The starting design is a 120-residue nanobody (VHH) with no reliably predicted position on its target, a bacterial protein containing a HicB-like antitoxin domain. Every structure here is computed, and every effect reflects a prediction of the interface rather than a measurement.

Target sequence: MAIILKERATALTAIVEPSDGKYVIVCPELDLAAEGDTLEAAFEDLIEMAIDYAEQYMEEYDRFSQSPNRAAHAPFIQAIHAMGSKEHVKTLFT

Starting nanobody: QVQLVESGGGVVQPGRSLRLSCAASGFISSSSNLGWYRQAPGKQRELVASIEKSDGITNYADSVKGRFTISRDNSKNTMYLQMNSLKPEDTAVYYCAKWMGMINDVLYYWGQGTQVTVSS

Residues are numbered sequentially along each chain, not by an antibody scheme. Each design is built from the running best and compared with it.

Tyrosine in place of Leu107, in the binder's CDR3, makes it bind the target worse in the prediction. Neither this design nor the start sits on the target in a dependable way, so there are no contacts to explain the difference. The start remains the running best.

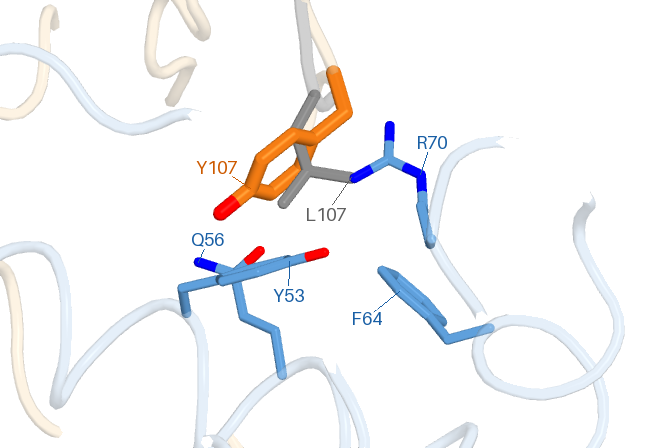
Tyrosine in place of binder Leu107, with the old side chain in gray, the new one in orange, and target Tyr53, Gln56, Phe64 and Arg70 in blue. In every panel, a dashed line is a polar contact in that particular model; the description keeps to bonds found in a majority of the models.

When arginine is introduced in place of Ser30 in CDR1, the modelled complex is tighter. The nanobody now takes up a defined position, in which Arg30 forms salt bridges with target Asp45 and Glu48 and a backbone hydrogen bond to Glu48. A long, positive side chain suits these acidic helix residues, apparently enough to outweigh the like charge of nearby target Lys86. This design becomes the running best.

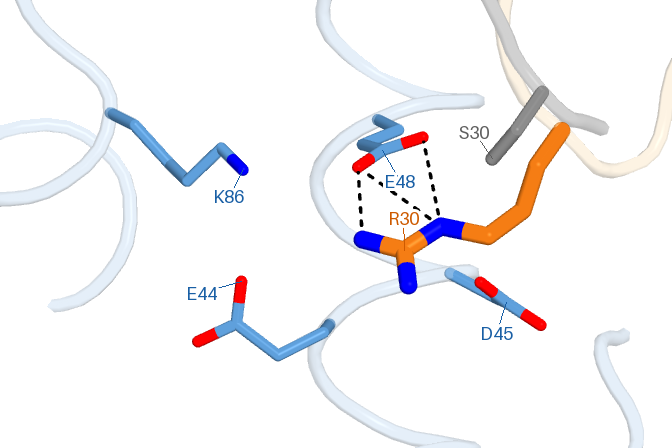
Arginine in place of binder Ser30, with target Glu44, Asp45, Glu48 and Lys86.

Consider tyrosine in place of Arg30 in CDR1 together with asparagine in place of Met102 in CDR3. The pair is predicted to hurt binding badly, and the nanobody's placement becomes uncertain. Tyrosine cannot make the arginine's salt bridges to target Asp45 and Glu48, while asparagine is shorter and more polar than the methionine that lies against target Leu32 and Tyr53. Either loss could be responsible, and neither swap is kept.

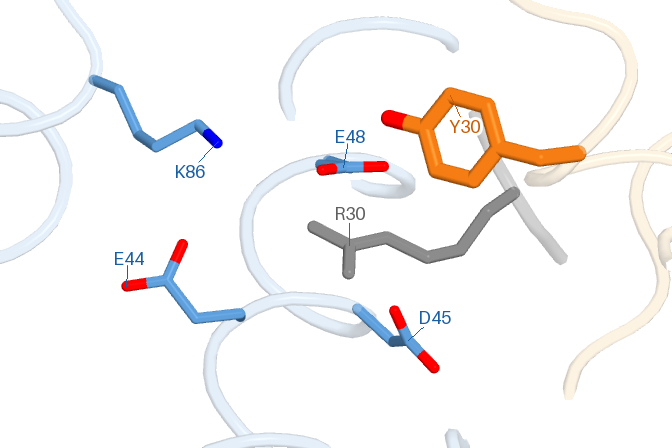
Tyrosine in place of binder Arg30, laid onto the earlier design's pose, with target Glu44, Asp45, Glu48 and Lys86.

The model says isoleucine in place of Asn33, in CDR1, strengthens the interface. Neither residue makes a consistent contact with the target, so the contacts do not explain the gain. The hydrophobic, branched side chain might help set the shape of the loop, but that is conjecture. Ile33 joins Arg30 in the running best.

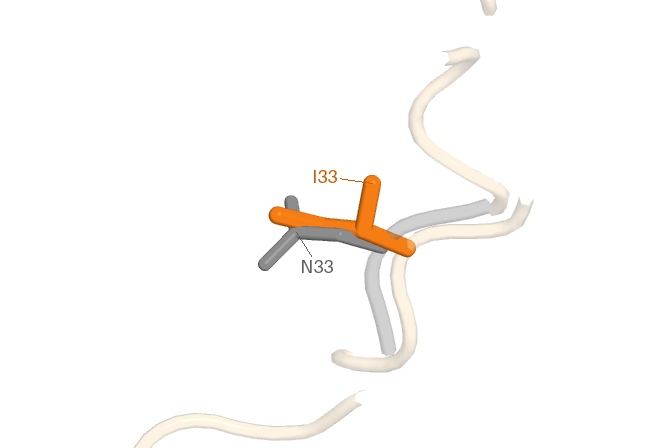
Isoleucine in place of binder Asn33, with no target residue near enough to be drawn.

According to the prediction, tyrosine in place of Phe27 in CDR1 makes the binder worse at holding the target. Phenylalanine rests against target Glu48, Ile51 and Asp52, whereas tyrosine only grazes Asp52 and Glu55. Binder Tyr108 also loses its backbone hydrogen bond to target Gln56. The added hydroxyl seems to keep the ring from settling against the helix, and Phe27 stays.

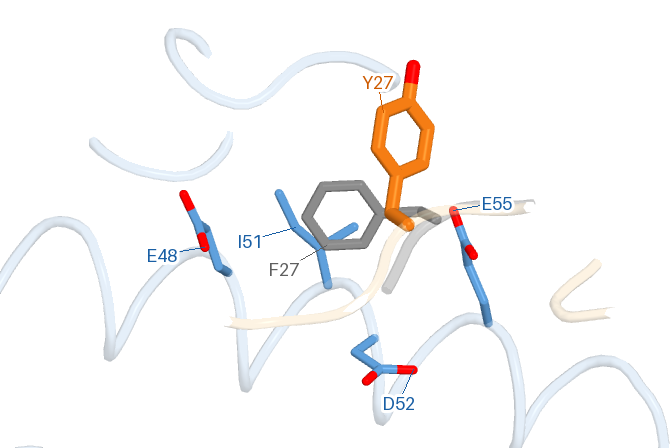
Tyrosine in place of binder Phe27, with target Glu48, Ile51, Asp52 and Glu55.

When you put histidine in place of Leu107 in CDR3, predicted affinity falls sharply. In the running best, the leucine nestles among target Tyr53, Gln56 and Phe64, a largely aromatic patch. With histidine, the model can no longer place the nanobody reliably. A flat, polar ring is probably a poor substitute for the aliphatic side chain, and the swap is dropped.

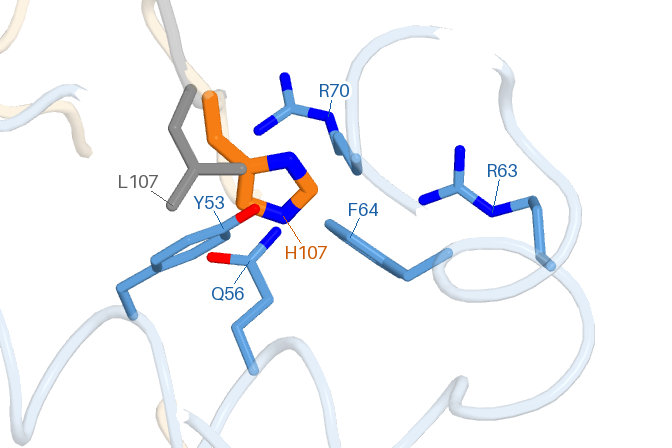
Histidine in place of binder Leu107, laid onto the earlier design's pose, with target Tyr53, Gln56, Arg63, Phe64 and Arg70.

Asparagine in place of Asp105, in CDR3, is predicted to make the nanobody bind far worse. The aspartate forms a salt bridge with Arg70 in a target loop, and the variant has no settled position. Because asparagine is nearly the same size and shape, the result points to the negative charge as the feature that matters. The running best keeps Asp105.

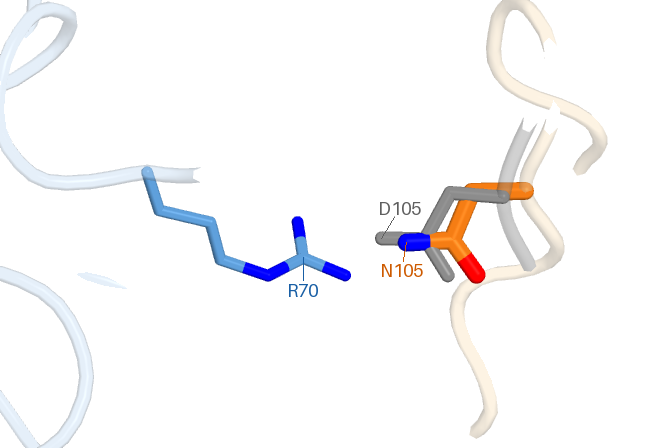
Asparagine in place of binder Asp105, with target Arg70.

With lysine in place of Ser29 in CDR1 and glycine in place of Ile103 in CDR3, the computed complex is much weaker, and its arrangement is unclear. Ser29 fits against target Glu48 and Asp52 and hydrogen-bonds to Asp52. Ile103 lies along target Asp31, Leu32 and Ala33, pairing backbone to backbone with Asp31. Lysine may be too long despite the acidic surroundings, and glycine removes a side chain and may loosen the loop. Their effects cannot be separated, and both are discarded.

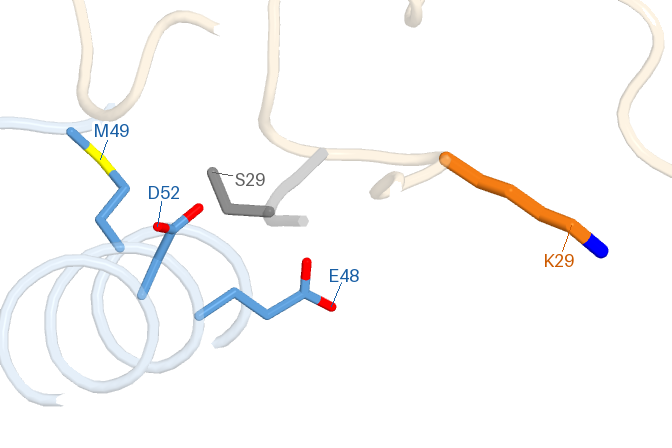
Lysine in place of binder Ser29, laid onto the earlier design's pose, with target Glu48, Met49 and Asp52.

Take asparagine in place of Met102 along with glutamine in place of Asp105, both in CDR3. Together they greatly hurt predicted binding and leave no trustworthy placement. The design gives up the methionine's hydrophobic contact with target Leu32 and Tyr53, as well as the charge that pairs with target Arg70. Neutralizing position 105 is already costly alone, so this says little about Asn102 itself. The running best is unchanged.

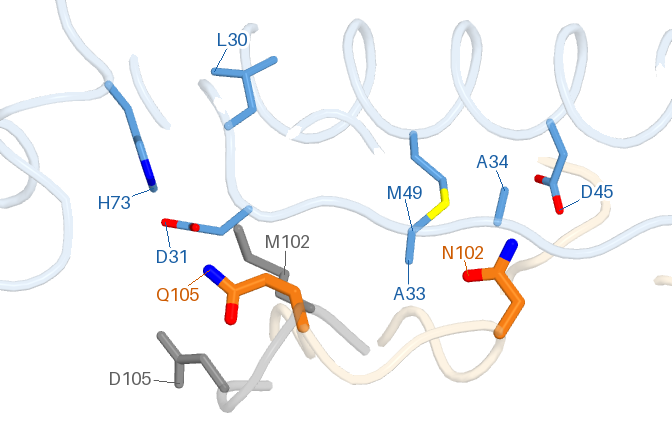
Asparagine in place of binder Met102 and glutamine in place of Asp105, laid onto the earlier design's pose, with target residues including Leu30, Asp31, Ala33, Met49 and His73.

The model says tyrosine in place of Leu107, this time in the binder carrying Arg30 and Ile33, weakens the interface severely. The leucine's fit against target Tyr53, Gln56 and Phe64 gives way to a complex with no clear geometry. As with histidine, a rigid ring bearing a polar group appears not to suit this patch, even though the neighbours are themselves aromatic. Leu107 is retained.

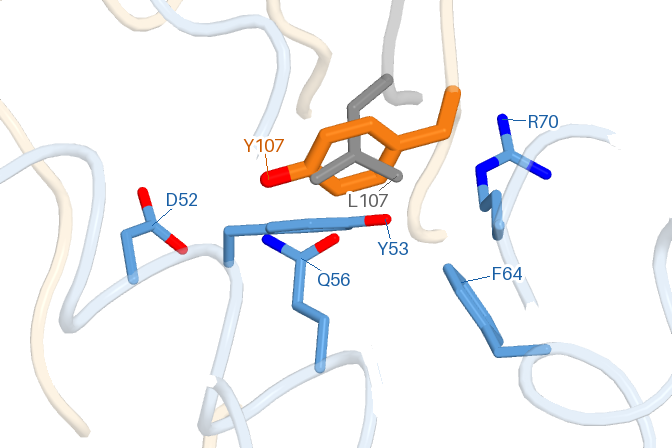
Tyrosine in place of binder Leu107, with target Asp52, Tyr53, Gln56, Phe64 and Arg70.

According to the prediction, histidine in place of Ser31 in CDR1 plus aspartate in place of Val106 in CDR3 makes the binder much worse at holding the target. Ser31 hydrogen-bonds to target Asp45 and touches Met49, while Val106 only brushes target Arg70. The variant cannot be positioned with any certainty. Histidine may crowd the helix, or a second acid beside binder Asp105 may disturb CDR3. Neither swap is tested alone, and neither goes forward.

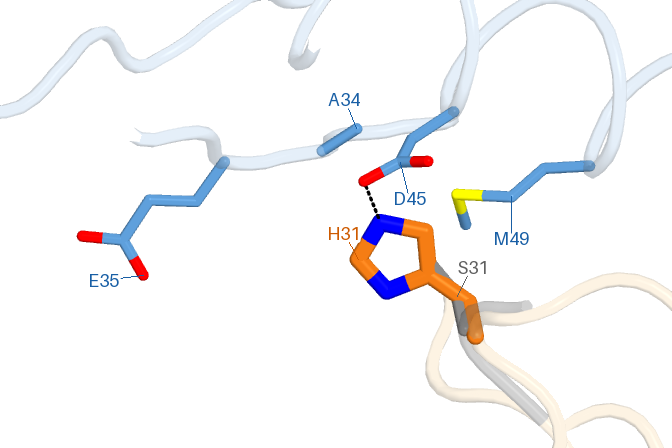
Histidine in place of binder Ser31, with target Ala34, Glu35, Asp45 and Met49.

When you put tyrosine in place of Ser29 in CDR1, expected affinity drops steeply. The serine tucks in beside target Glu48 and Asp52, holding Asp52 through both backbone and side-chain hydrogen bonds, and the tyrosine design finds no definite place on the target. The likely reason is lack of room, which would also fit the earlier design with lysine here. Ser29 stays.

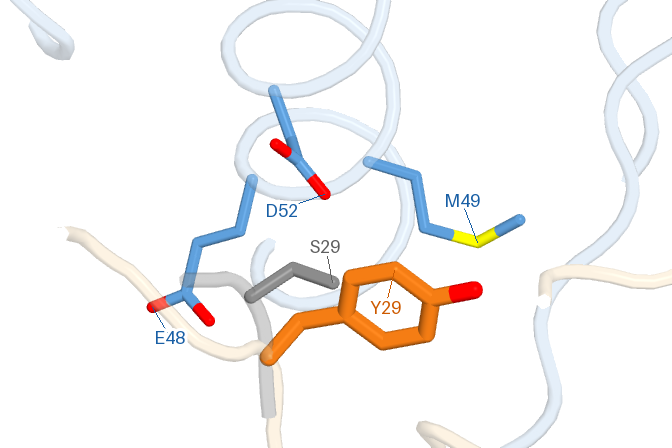
Tyrosine in place of binder Ser29, with target Glu48, Met49 and Asp52.

Arginine in place of Met102, in CDR3, makes the nanobody bind far worse in the model. Methionine covers target Leu32 and Tyr53, and with arginine the binding position is unresolved. Both side chains are long and flexible, so the probable cost is burying a charge against a hydrophobic surface. That agrees with the paired designs carrying polar asparagine here, and Met102 is kept.

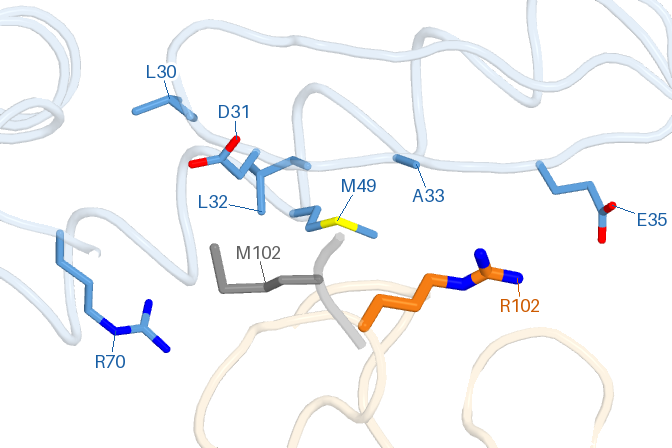
Arginine in place of binder Met102, with target Leu30, Asp31, Leu32, Ala33, Glu35, Met49 and Arg70.

When tyrosine is introduced in place of Ile28 in CDR1, the predicted complex is weaker. Isoleucine has only a glancing contact with target Asp52, whereas tyrosine leans on Glu48 and Ile51 and makes a backbone hydrogen bond to Asp52. However, binder Phe27 loses target Ile51, and binder Ser29 loses its side-chain hydrogen bond and close fit to Asp52. The new ring seems to gain its contacts at the expense of more useful ones, so Ile28 remains.

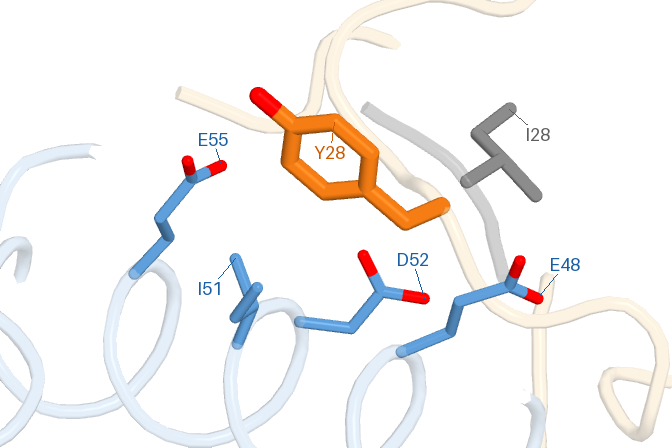
Tyrosine in place of binder Ile28, with target Glu48, Ile51, Asp52 and Glu55.

Consider arginine in place of Glu52 in CDR2 together with serine in place of Asn104 in CDR3. The pair helps predicted binding. Asn104 has no lasting contact, but Ser104 hydrogen-bonds to target Asp31 through both backbone and side chain, and binder Met100 gains contact with target Asp52. Binder position 52 has no regular partner before or after, though a positive charge could suit this acidic target at a distance. The contacts point toward the serine, but no design isolates it. Both swaps enter the running best.

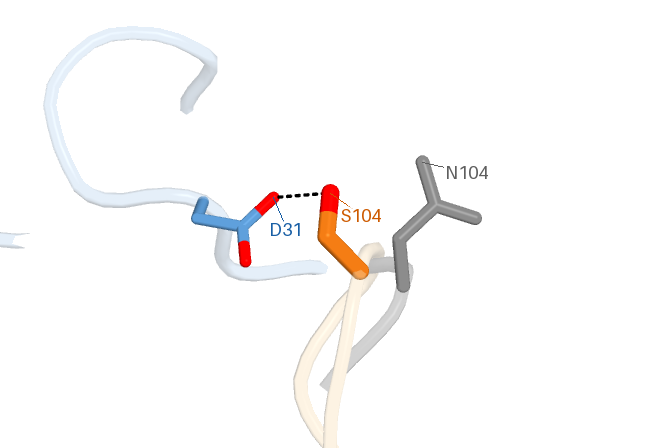
Serine in place of binder Asn104, with target Asp31.

The model says glycine in place of Ser54 in CDR2, combined with leucine in place of Tyr109 in CDR3, strengthens the interface. Tyr109 lies against target Gln56 and Glu59 and hydrogen-bonds to Glu59, while leucine keeps only the Gln56 contact. Position 54 does not consistently engage the target in either form. The contacts therefore do not account for the gain, which could come from either swap. Both are carried forward.

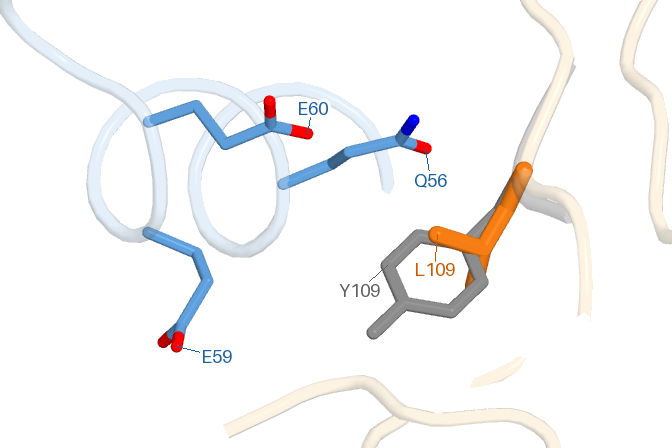
Leucine in place of binder Tyr109, with target Gln56, Glu59 and Glu60.

That design is the best overall. It differs from the start by Arg30, Ile33, Arg52, Gly54, Ser104 and Leu109, is predicted to bind far better, and has a confidently modelled interface.

Final nanobody: QVQLVESGGGVVQPGRSLRLSCAASGFISRSSILGWYRQAPGKQRELVASIRKGDGITNYADSVKGRFTISRDNSKNTMYLQMNSLKPEDTAVYYCAKWMGMISDVLYLWGQGTQVTVSS

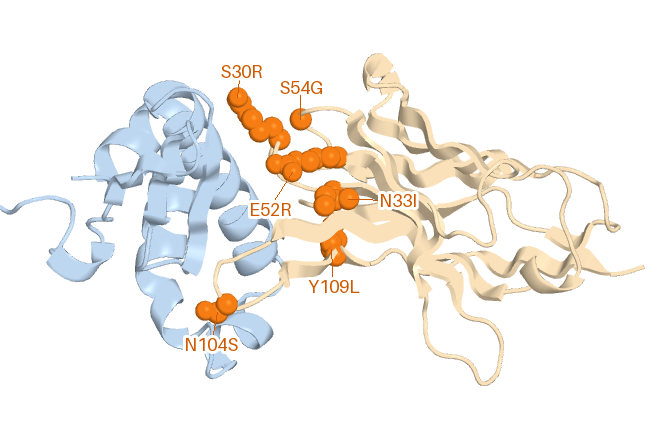
The whole final complex, with the target in pale blue, the binder in pale orange, and the side chains that differ from the start as orange spheres.

The predictions favor a binder that meets the target's acidic helix with CDR1 and reaches the adjoining strand and aromatic patch with CDR3. In CDR1, that means phenylalanine at 27 against target Ile51, a small hydrogen-bonding serine at 29 beside target Asp52, and a positive arginine at 30 by target Asp45 and Glu48. In the final model, binder Ser32 and Lys98 also hold target Asp52, though neither is varied.

In CDR3, the predictions favor nonpolar, non-aromatic side chains at 102 and 107: methionine over target Leu32 and Tyr53, and leucine among target Tyr53, Gln56 and Phe64. They also favor a negative charge at 105 facing target Arg70. Binder Ile103 and Ser104 secure the strand at target Asp31, although the evidence for them, as for binder Ser31, Arg52, Gly54 and Leu109, comes only from paired swaps. Binder Ile33 is favored without any evident contact.

The changes to avoid, on these predictions, are bulk at binder position 29, tyrosine at 27 or 28, a charged or probably any polar residue at 102, a neutral amide at 105, and a polar ring at 107.